The surface covered by this nanobody consisted mostly of loops, with a short stretch of helix, and mixed hydrophobic side chains with several acidic ones. It belonged to the B5T-overexpressed gene protein.

Target sequence: MAAPCKAVIVPGNGGEDMATHGWYSWVKRKLEQIPGFQCLAKNMPDPITARESIWLPFMETELHCDEETIIIGHSSGAIAAMRYAETHRVCAIVLVSAYTSDLGDDNERASGYFSRPWQWEKIKANCPHIVQFGSTDDPFLPWKEQQEVANRLEAKLYRFTDRGHFQNTEFHELVSVVKSMLEVPG

Starting nanobody: DVQLVESGGGLVQAGGSLRLSCAASGFWISDADLYWGRQAPGKGREWVSGINKNDKFRYYADSVKGRFTISRDNAKNTLYLQMNNLKPEDTALYYCARVEPTMMPQIYWGQGTQVTVSS

Backbone model:
Amino acid sequence: MAAPCKAVIVPGNGGEDMATHGWYSWVKRKLEQIPGFQCLAKNMPDPITARESIWLPFMETELHCDEETIIIGHSSGAIAAMRYAETHRVCAIVLVSAYTSDLGDDNERASGYFSRPWQWEKIKANCPHIVQFGSTDDPFLPWKEQQEVANRLEAKLYRFTDRGHFQNTEFHELVSVVKSMLEVPG
Amino acid sequence: DVQLVESGGGLVQAGGSLRLSCAASGFWISDADLYWGRQAPGKGREWVSGINKNDKFRYYADSVKGRFTISRDNAKNTLYLQMNNLKPEDTALYYCARVEPTMMPQIYWGQGTQVTVSS
Repeated sequence: MAAPCKAVIVPGNGGEDMATHGWYSWVKRKLEQIPGFQCLAKNMPDPITARESIWLPFMETELHCDEETIIIGHSSGAIAAMRYAETHRVCAIVLVSAYTSDLGDDNERASGYFSRPWQWEKIKANCPHIVQFGSTDDPFLPWKEQQEVANRLEAKLYRFTDRGHFQNTEFHELVSVVKSMLEVPG
Repeated sequence: DVQLVESGGGLVQAGGSLRLSCAASGFWISDADLYWGRQAPGKGREWVSGINKNDKFRYYADSVKGRFTISRDNAKNTLYLQMNNLKPEDTALYYCARVEPTMMPQIYWGQGTQVTVSS
């Protein structure tokens, strides 16, 4: 029998309450139905800029991300998950709406995530399972950057054409992917 | 058009209190997500506190929880930050900001008001 794993959900920036915004609480509730599995979804510090210097330590000390953790990251949270995996071993990362640049935006630049090259090989070395959800109609993120992430990480890419920035309230496909990582029937 | 004007800063001894105000014009604060940020000398800008338009969510940085309280008066179109038990590390230029509630937020900053906490 496999040891229990856990997941953490790292949201996008913007200051929205994780308990009511999007799919975060819905996914948390579904995953918590798995016996012995925990899922943490806490409102993040520095919620507007999502600074790397604040979010990565929070992920380690307050969300307890370790080698038994599946990190589910959305937008800025996907970026934080990738940077975390450069220097920390984790079980898996599930990237939703990932991108690679500051997009020419001052707030994104101020976050610190885009001030240096991505260490793609270190991410892959630290993270044996990489899944990505991307949508070609995302109004914020060019598909080219989403595709770049998938190519460089050799991620299992689930490509959509009508999911926008993944602000949906239910996310059945994400729950299914996590269950398959745990070899949970059904 | 959109303007945010901070006031109420000053010099205060450690343990003291200040109340910052942010007068908004060009929009109704009841329709906006509003935040306080600060920047200490030689450091990057830090988000301190926030309140969303429906008042169901309030954010406080861990360093200020229990000491700072954000509030607003919609009739005066004014945001407030009550700062109690001030510490020297609270010394900073304090800004209010209107933040558009999107994943790539648009941020409109005020000019700032200086808070200096002496030991």

All structures were modeled, so every effect on binding below is a prediction rather than a measurement. Residues are numbered sequentially along each chain, not by an antibody scheme. Each design changed the binder and was compared with the parent sequence, meaning the best one up to that point.

The first design was I107S, which was predicted to hurt binding greatly. In CDR3, I107 had rested against target N107 in the helix. With serine there, the binder could not be placed reliably, which suggested that a small polar group was a poor substitute for the branched hydrocarbon.

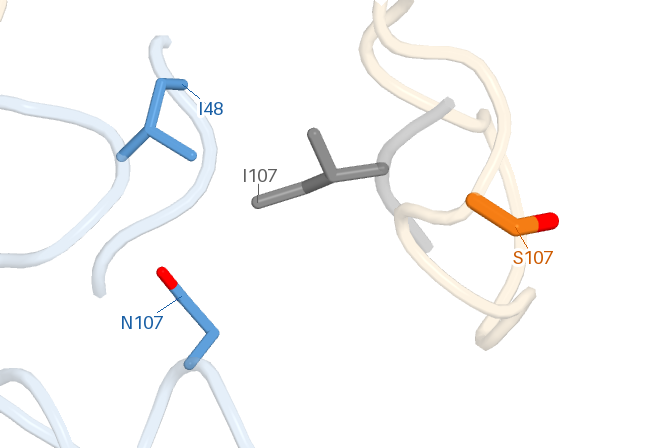
I107S overlaid on the parent pose near target I48 and N107, with the old side chain gray, the new one orange and target residues blue. Here and below, any dashes link polar atoms that lie close in one sampled model; the discussion ignores those that don't recur across predictions.

What Y59D did to predicted binding was reduce it sharply. Y59, in CDR2, had hydrogen-bonded to the backbone of target D46 and lain against target P47. No dependable complex emerged with aspartate, perhaps because it removed the ring and brought negative charge toward an acidic loop.

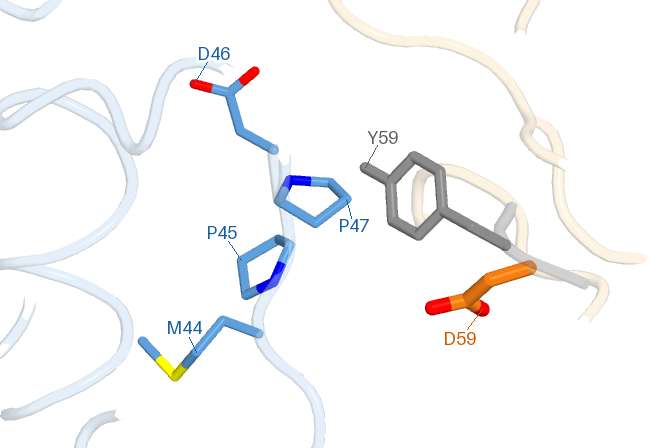
Y59D overlaid on the parent pose beside target M44, P45, D46 and P47.

Y59L was expected to be a far worse binder. Leucine was uncharged and hydrophobic, yet its placement was also uncertain. Hydrophobicity alone apparently could not replace tyrosine's ring at target P47 and its hydrogen bond to target D46.

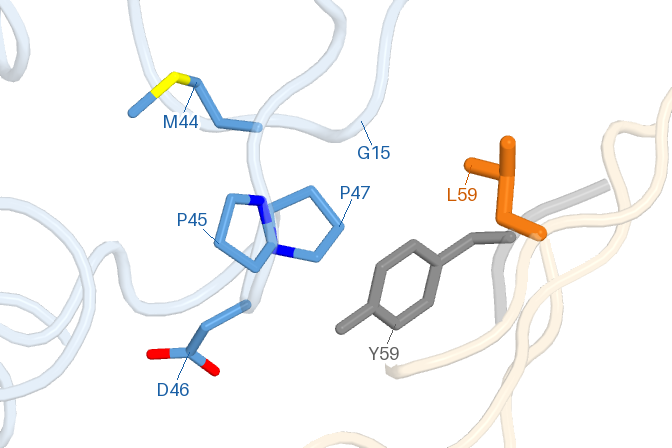
Y59L overlaid on the parent pose near target G15 and M44 through P47.

The design combining F57L, T102Q, M104Q and I107Q gave a large loss in predicted affinity. F57 in CDR2 had covered target G15, D17 and N43, while the three CDR3 residues had between them touched target L103, N107, E108 and F140. The glutamines made CDR3 more polar, but without a trustworthy pose or separate tests, no single change could be blamed.

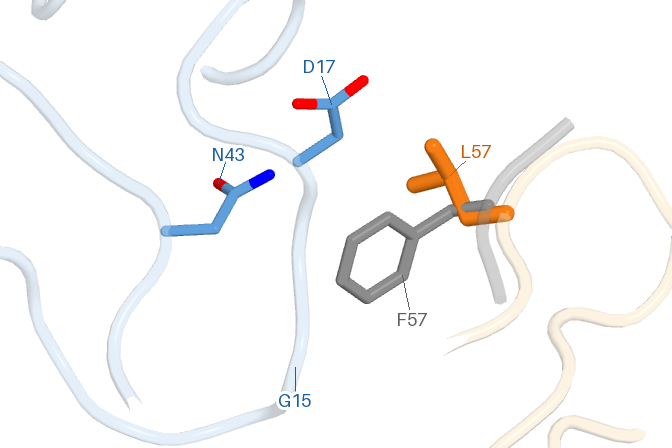
F57L overlaid on the parent pose with target G15, D17 and N43.

When V99L, M103P, M104V and I107W were introduced into CDR3, modeled binding weakened greatly. Binder V99 had met target I48, and binder M103 had met target H165; the other changes involved the contacts at target L103, N107, E108 and F140. The replacements were largely nonpolar, so shape or backbone geometry may have been the problem, though the complex was too uncertain to tell.

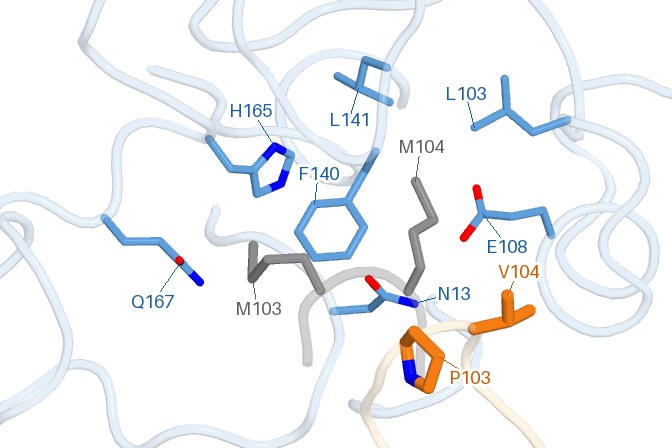
M103P and M104V overlaid on the parent pose near target L103, E108, F140 and H165.

Next came Y59D with T102L, M103Q and M104L, predicted to hurt binding severely. The contacts these positions had made with target D46, P47, F140, H165 and others gave way to an unresolved interface. Y59D had been very costly alone, so little could be inferred about its CDR3 companions.

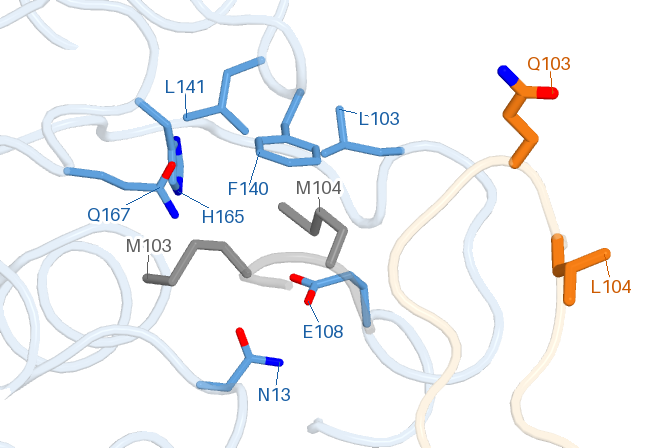
M103Q and M104L overlaid on the parent pose near target L103, E108, F140 and H165.

The effect of M104P was a large improvement in predicted binding. Methionine had touched target L103, E108 and F140; proline kept the first two and exchanged F140 for target D105. Binder P105 also reached target N13, while binder F57 left target G15. Proline restricts the backbone, and two in succession may have held CDR3 in a shape suited to this surface. This design became the parent sequence.

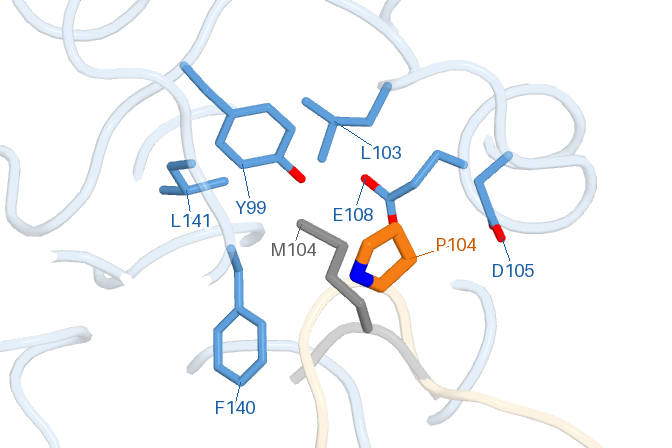
M104P among target Y99, L103, D105, E108, F140 and L141.

F57Y, M103F, P105E and Q106G together were expected to make a far worse binder, and no clear pose was found. In the parent sequence, F57 had touched target D17 and N43, M103 target Y99, F140 and H165, and P105 target N13; Q106 had lacked a steady partner. Removing a proline and adding a glycine could have loosened CDR3, although neither change was isolated.

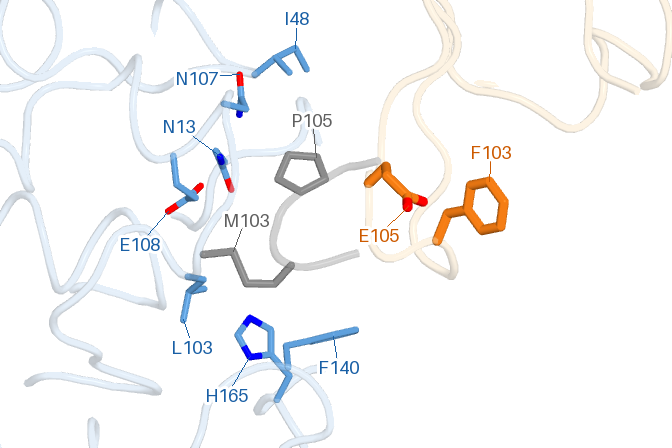
M103F and P105E overlaid on the parent pose near target N13, E108, F140 and H165.

F57Y alone gave a gain in predicted affinity. Tyrosine retained the contacts with target D17 and N43 and restored one with target G15. Its hydroxyl may have suited this polar loop, though no new hydrogen bond appeared. The change joined M104P in the parent sequence.

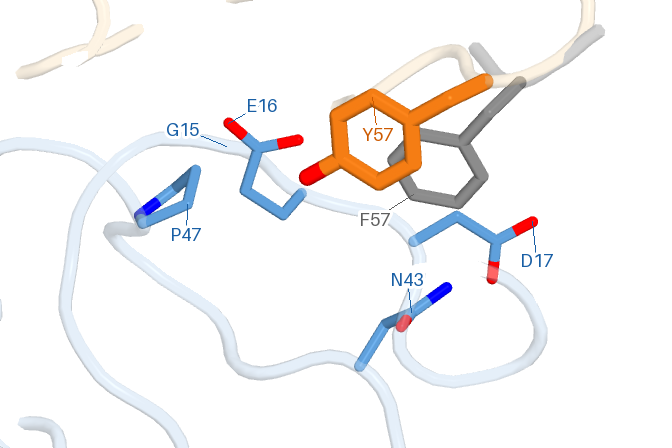
F57Y beside target G15, E16, D17, N43 and P47.

When Y59L was introduced into this background, computed binding again fell steeply. Tyrosine had lain against target P45 and P47 while bonding to the backbone of target D46, and leucine left the docking unsettled. The improvements elsewhere had evidently not made Y59 dispensable.

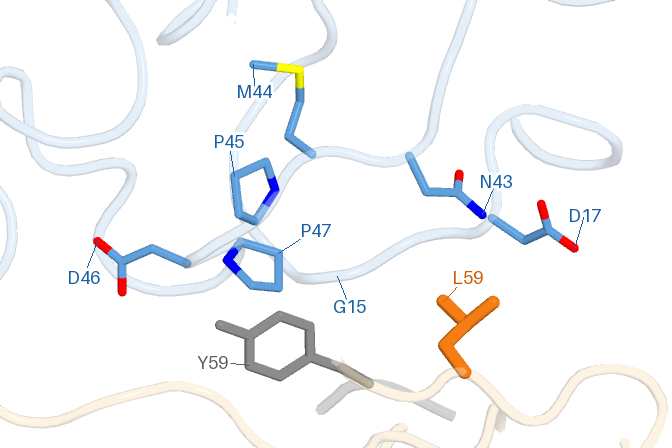
Y59L with target G15, D17 and N43 through P47.

The following design combined K56T, P101T, T102L and M103F, and was predicted to hurt binding greatly. In CDR2, T56 only grazed target D17, as lysine had. In CDR3, T101 gained a hydrogen bond to target E16, L102 lost target F140, and F103 added target L103, E108 and L141 to methionine's contacts. Binder P105 and I107 reached target I48, but binder P104 lost target L103 and E108. The bulky phenylalanine may have displaced that proline, although the combination left this unproven.

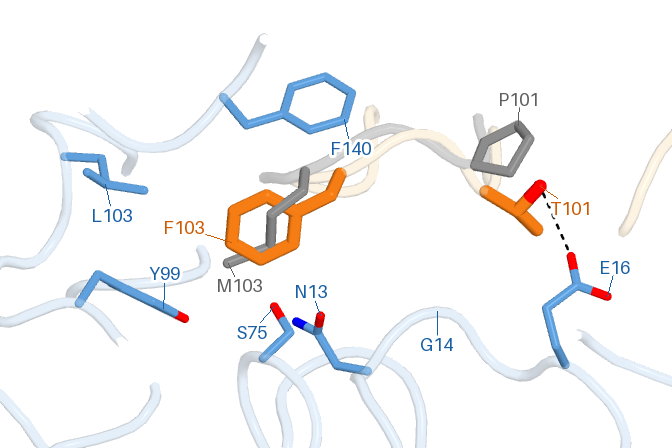
M103F and P101T near target N13, E16, Y99, L103 and F140.

What D33S, Y35A, Y57I and P101G did together was greatly reduce predicted binding. In CDR1, S33 removed a negative charge near target E16, but A35 only brushed target I48, where tyrosine had packed. Binder I57 lost target G15, D17 and N43, and binder G101 scarcely reached target G14. The binder shifted, gaining CDR3 contacts with target G12, N13 and E16 while losing Y59's hydrogen bond, T102's contact with target F140 and M103's with target Y99. Removing two aromatic rings plausibly cost the original pose its support.

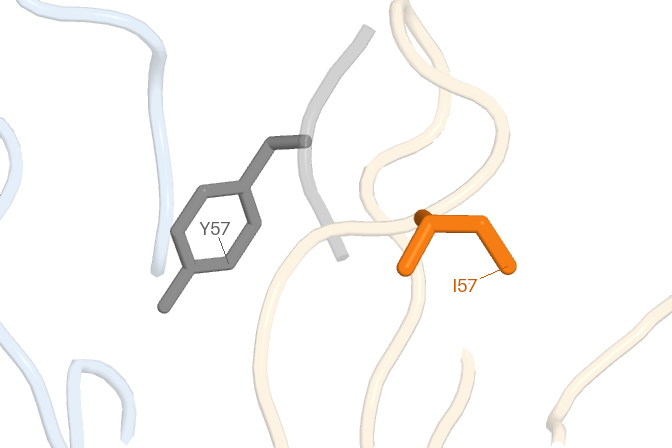
Y57I with the old binder overlaid on the new pose, and no target residue near enough to draw.

W28T, D33S, K56T and Y57F were expected to make a better binder. Position 28 in CDR1 had no steady contact before or after. S33 removed the like charge near target E16, T56 hydrogen-bonded to target D17 where lysine had hardly reached, and F57 kept target D17 and N43 but lost G15. Binder P101, M103 and I107 gained target E16, L141 and I48 respectively, while binder T102 left target F140. Reduced repulsion and the new hydrogen bond were plausible contributors, but neither was tested alone. This became the parent sequence.

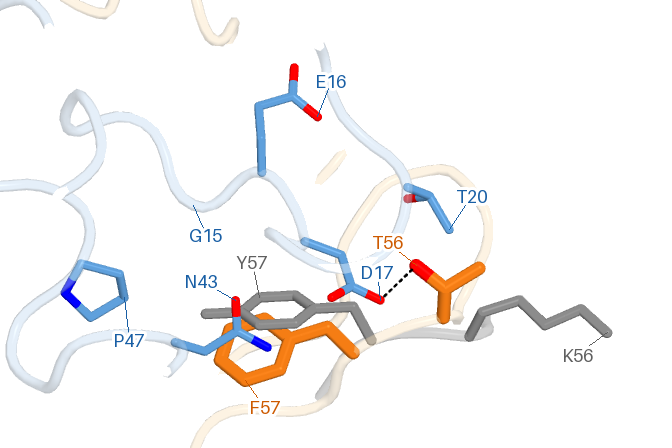
Y57F and K56T near target G15, E16, D17, T20 and N43.

Y59T gave a loss in predicted affinity. Threonine still touched target P47 but lost target P45 and the backbone bond to D46, although binder F57 regained target G15. Like aspartate and leucine, it presumably lacked the reach of tyrosine's hydroxyl-bearing ring.

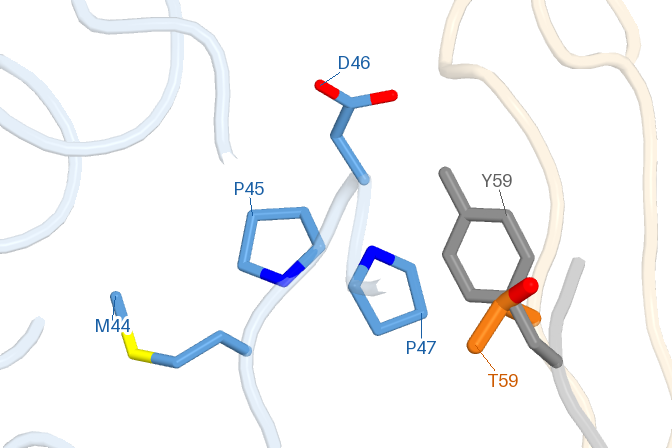
Y59T beside target M44, P45, D46 and P47.

When F57N was introduced, modeled binding stayed about the same, and the parent sequence was retained. Asparagine preserved the contacts with target D17 and N43 and hydrogen-bonded to the backbone of target G15, while binder M103 lost target L141. The polar bond may have compensated for the missing ring.

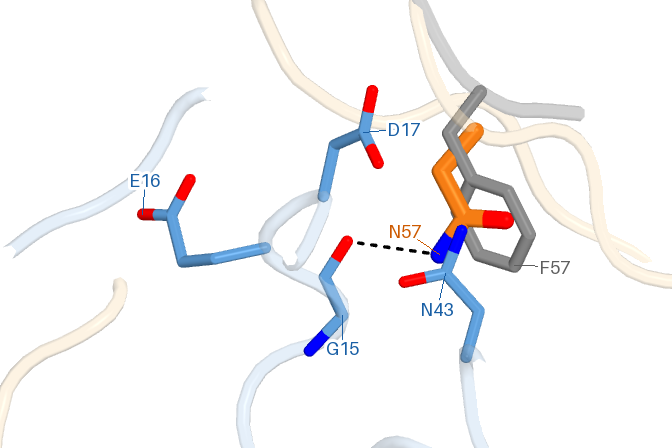
F57N beside target G15, E16, D17 and N43.

Then came Y35R, predicted to hurt binding severely. The CDR1 tyrosine had rested against target P47 and I48, and arginine yielded no reliable arrangement. A flexible, charged side chain probably suited this nonpolar patch poorly.

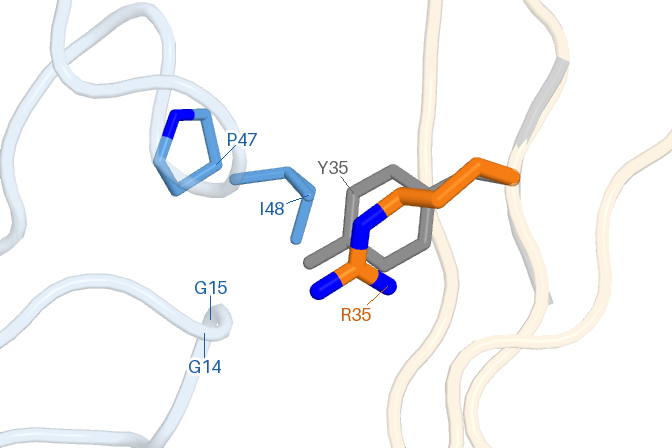
Y35R overlaid on the parent pose near target G14, G15, P47 and I48.

The best design overall carried W28T, D33S, K56T and M104P, with position 57 back at phenylalanine. Its interface was modeled with confidence, and it was predicted to bind far better than the start.

Final sequence: DVQLVESGGGLVQAGGSLRLSCAASGFTISDASLYWGRQAPGKGREWVSGINKNDTFRYYADSVKGRFTISRDNAKNTLYLQMNNLKPEDTALYYCARVEPTMPPQIYWGQGTQVTVSS

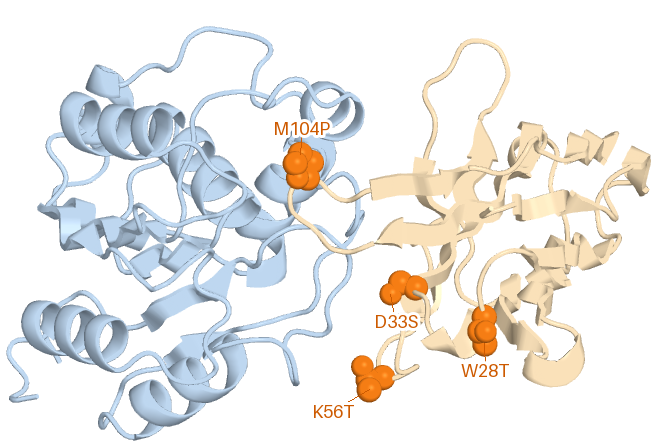
The final complex, with the target pale blue, the binder pale orange and side chains differing from the start as orange spheres.

Overall, the predictions favored tyrosines at binder positions 35 and 59 against the target loop from P45 to I48. Binder V99 and framework W47 also met target I48, and framework W47 and R45, never varied, hydrogen-bonded to target T49 and R51. In CDR3, they favored proline at 104 and isoleucine at 107, with M103 and P105 retained, though those two were changed only in combinations. Position 57 accepted phenylalanine, tyrosine or asparagine, and neutral S33 and T56 were favored as part of a group near target E16 and D17. The predictions argued against shortening Y59, putting arginine at 35 or serine at 107, and replacing several CDR3 residues at once.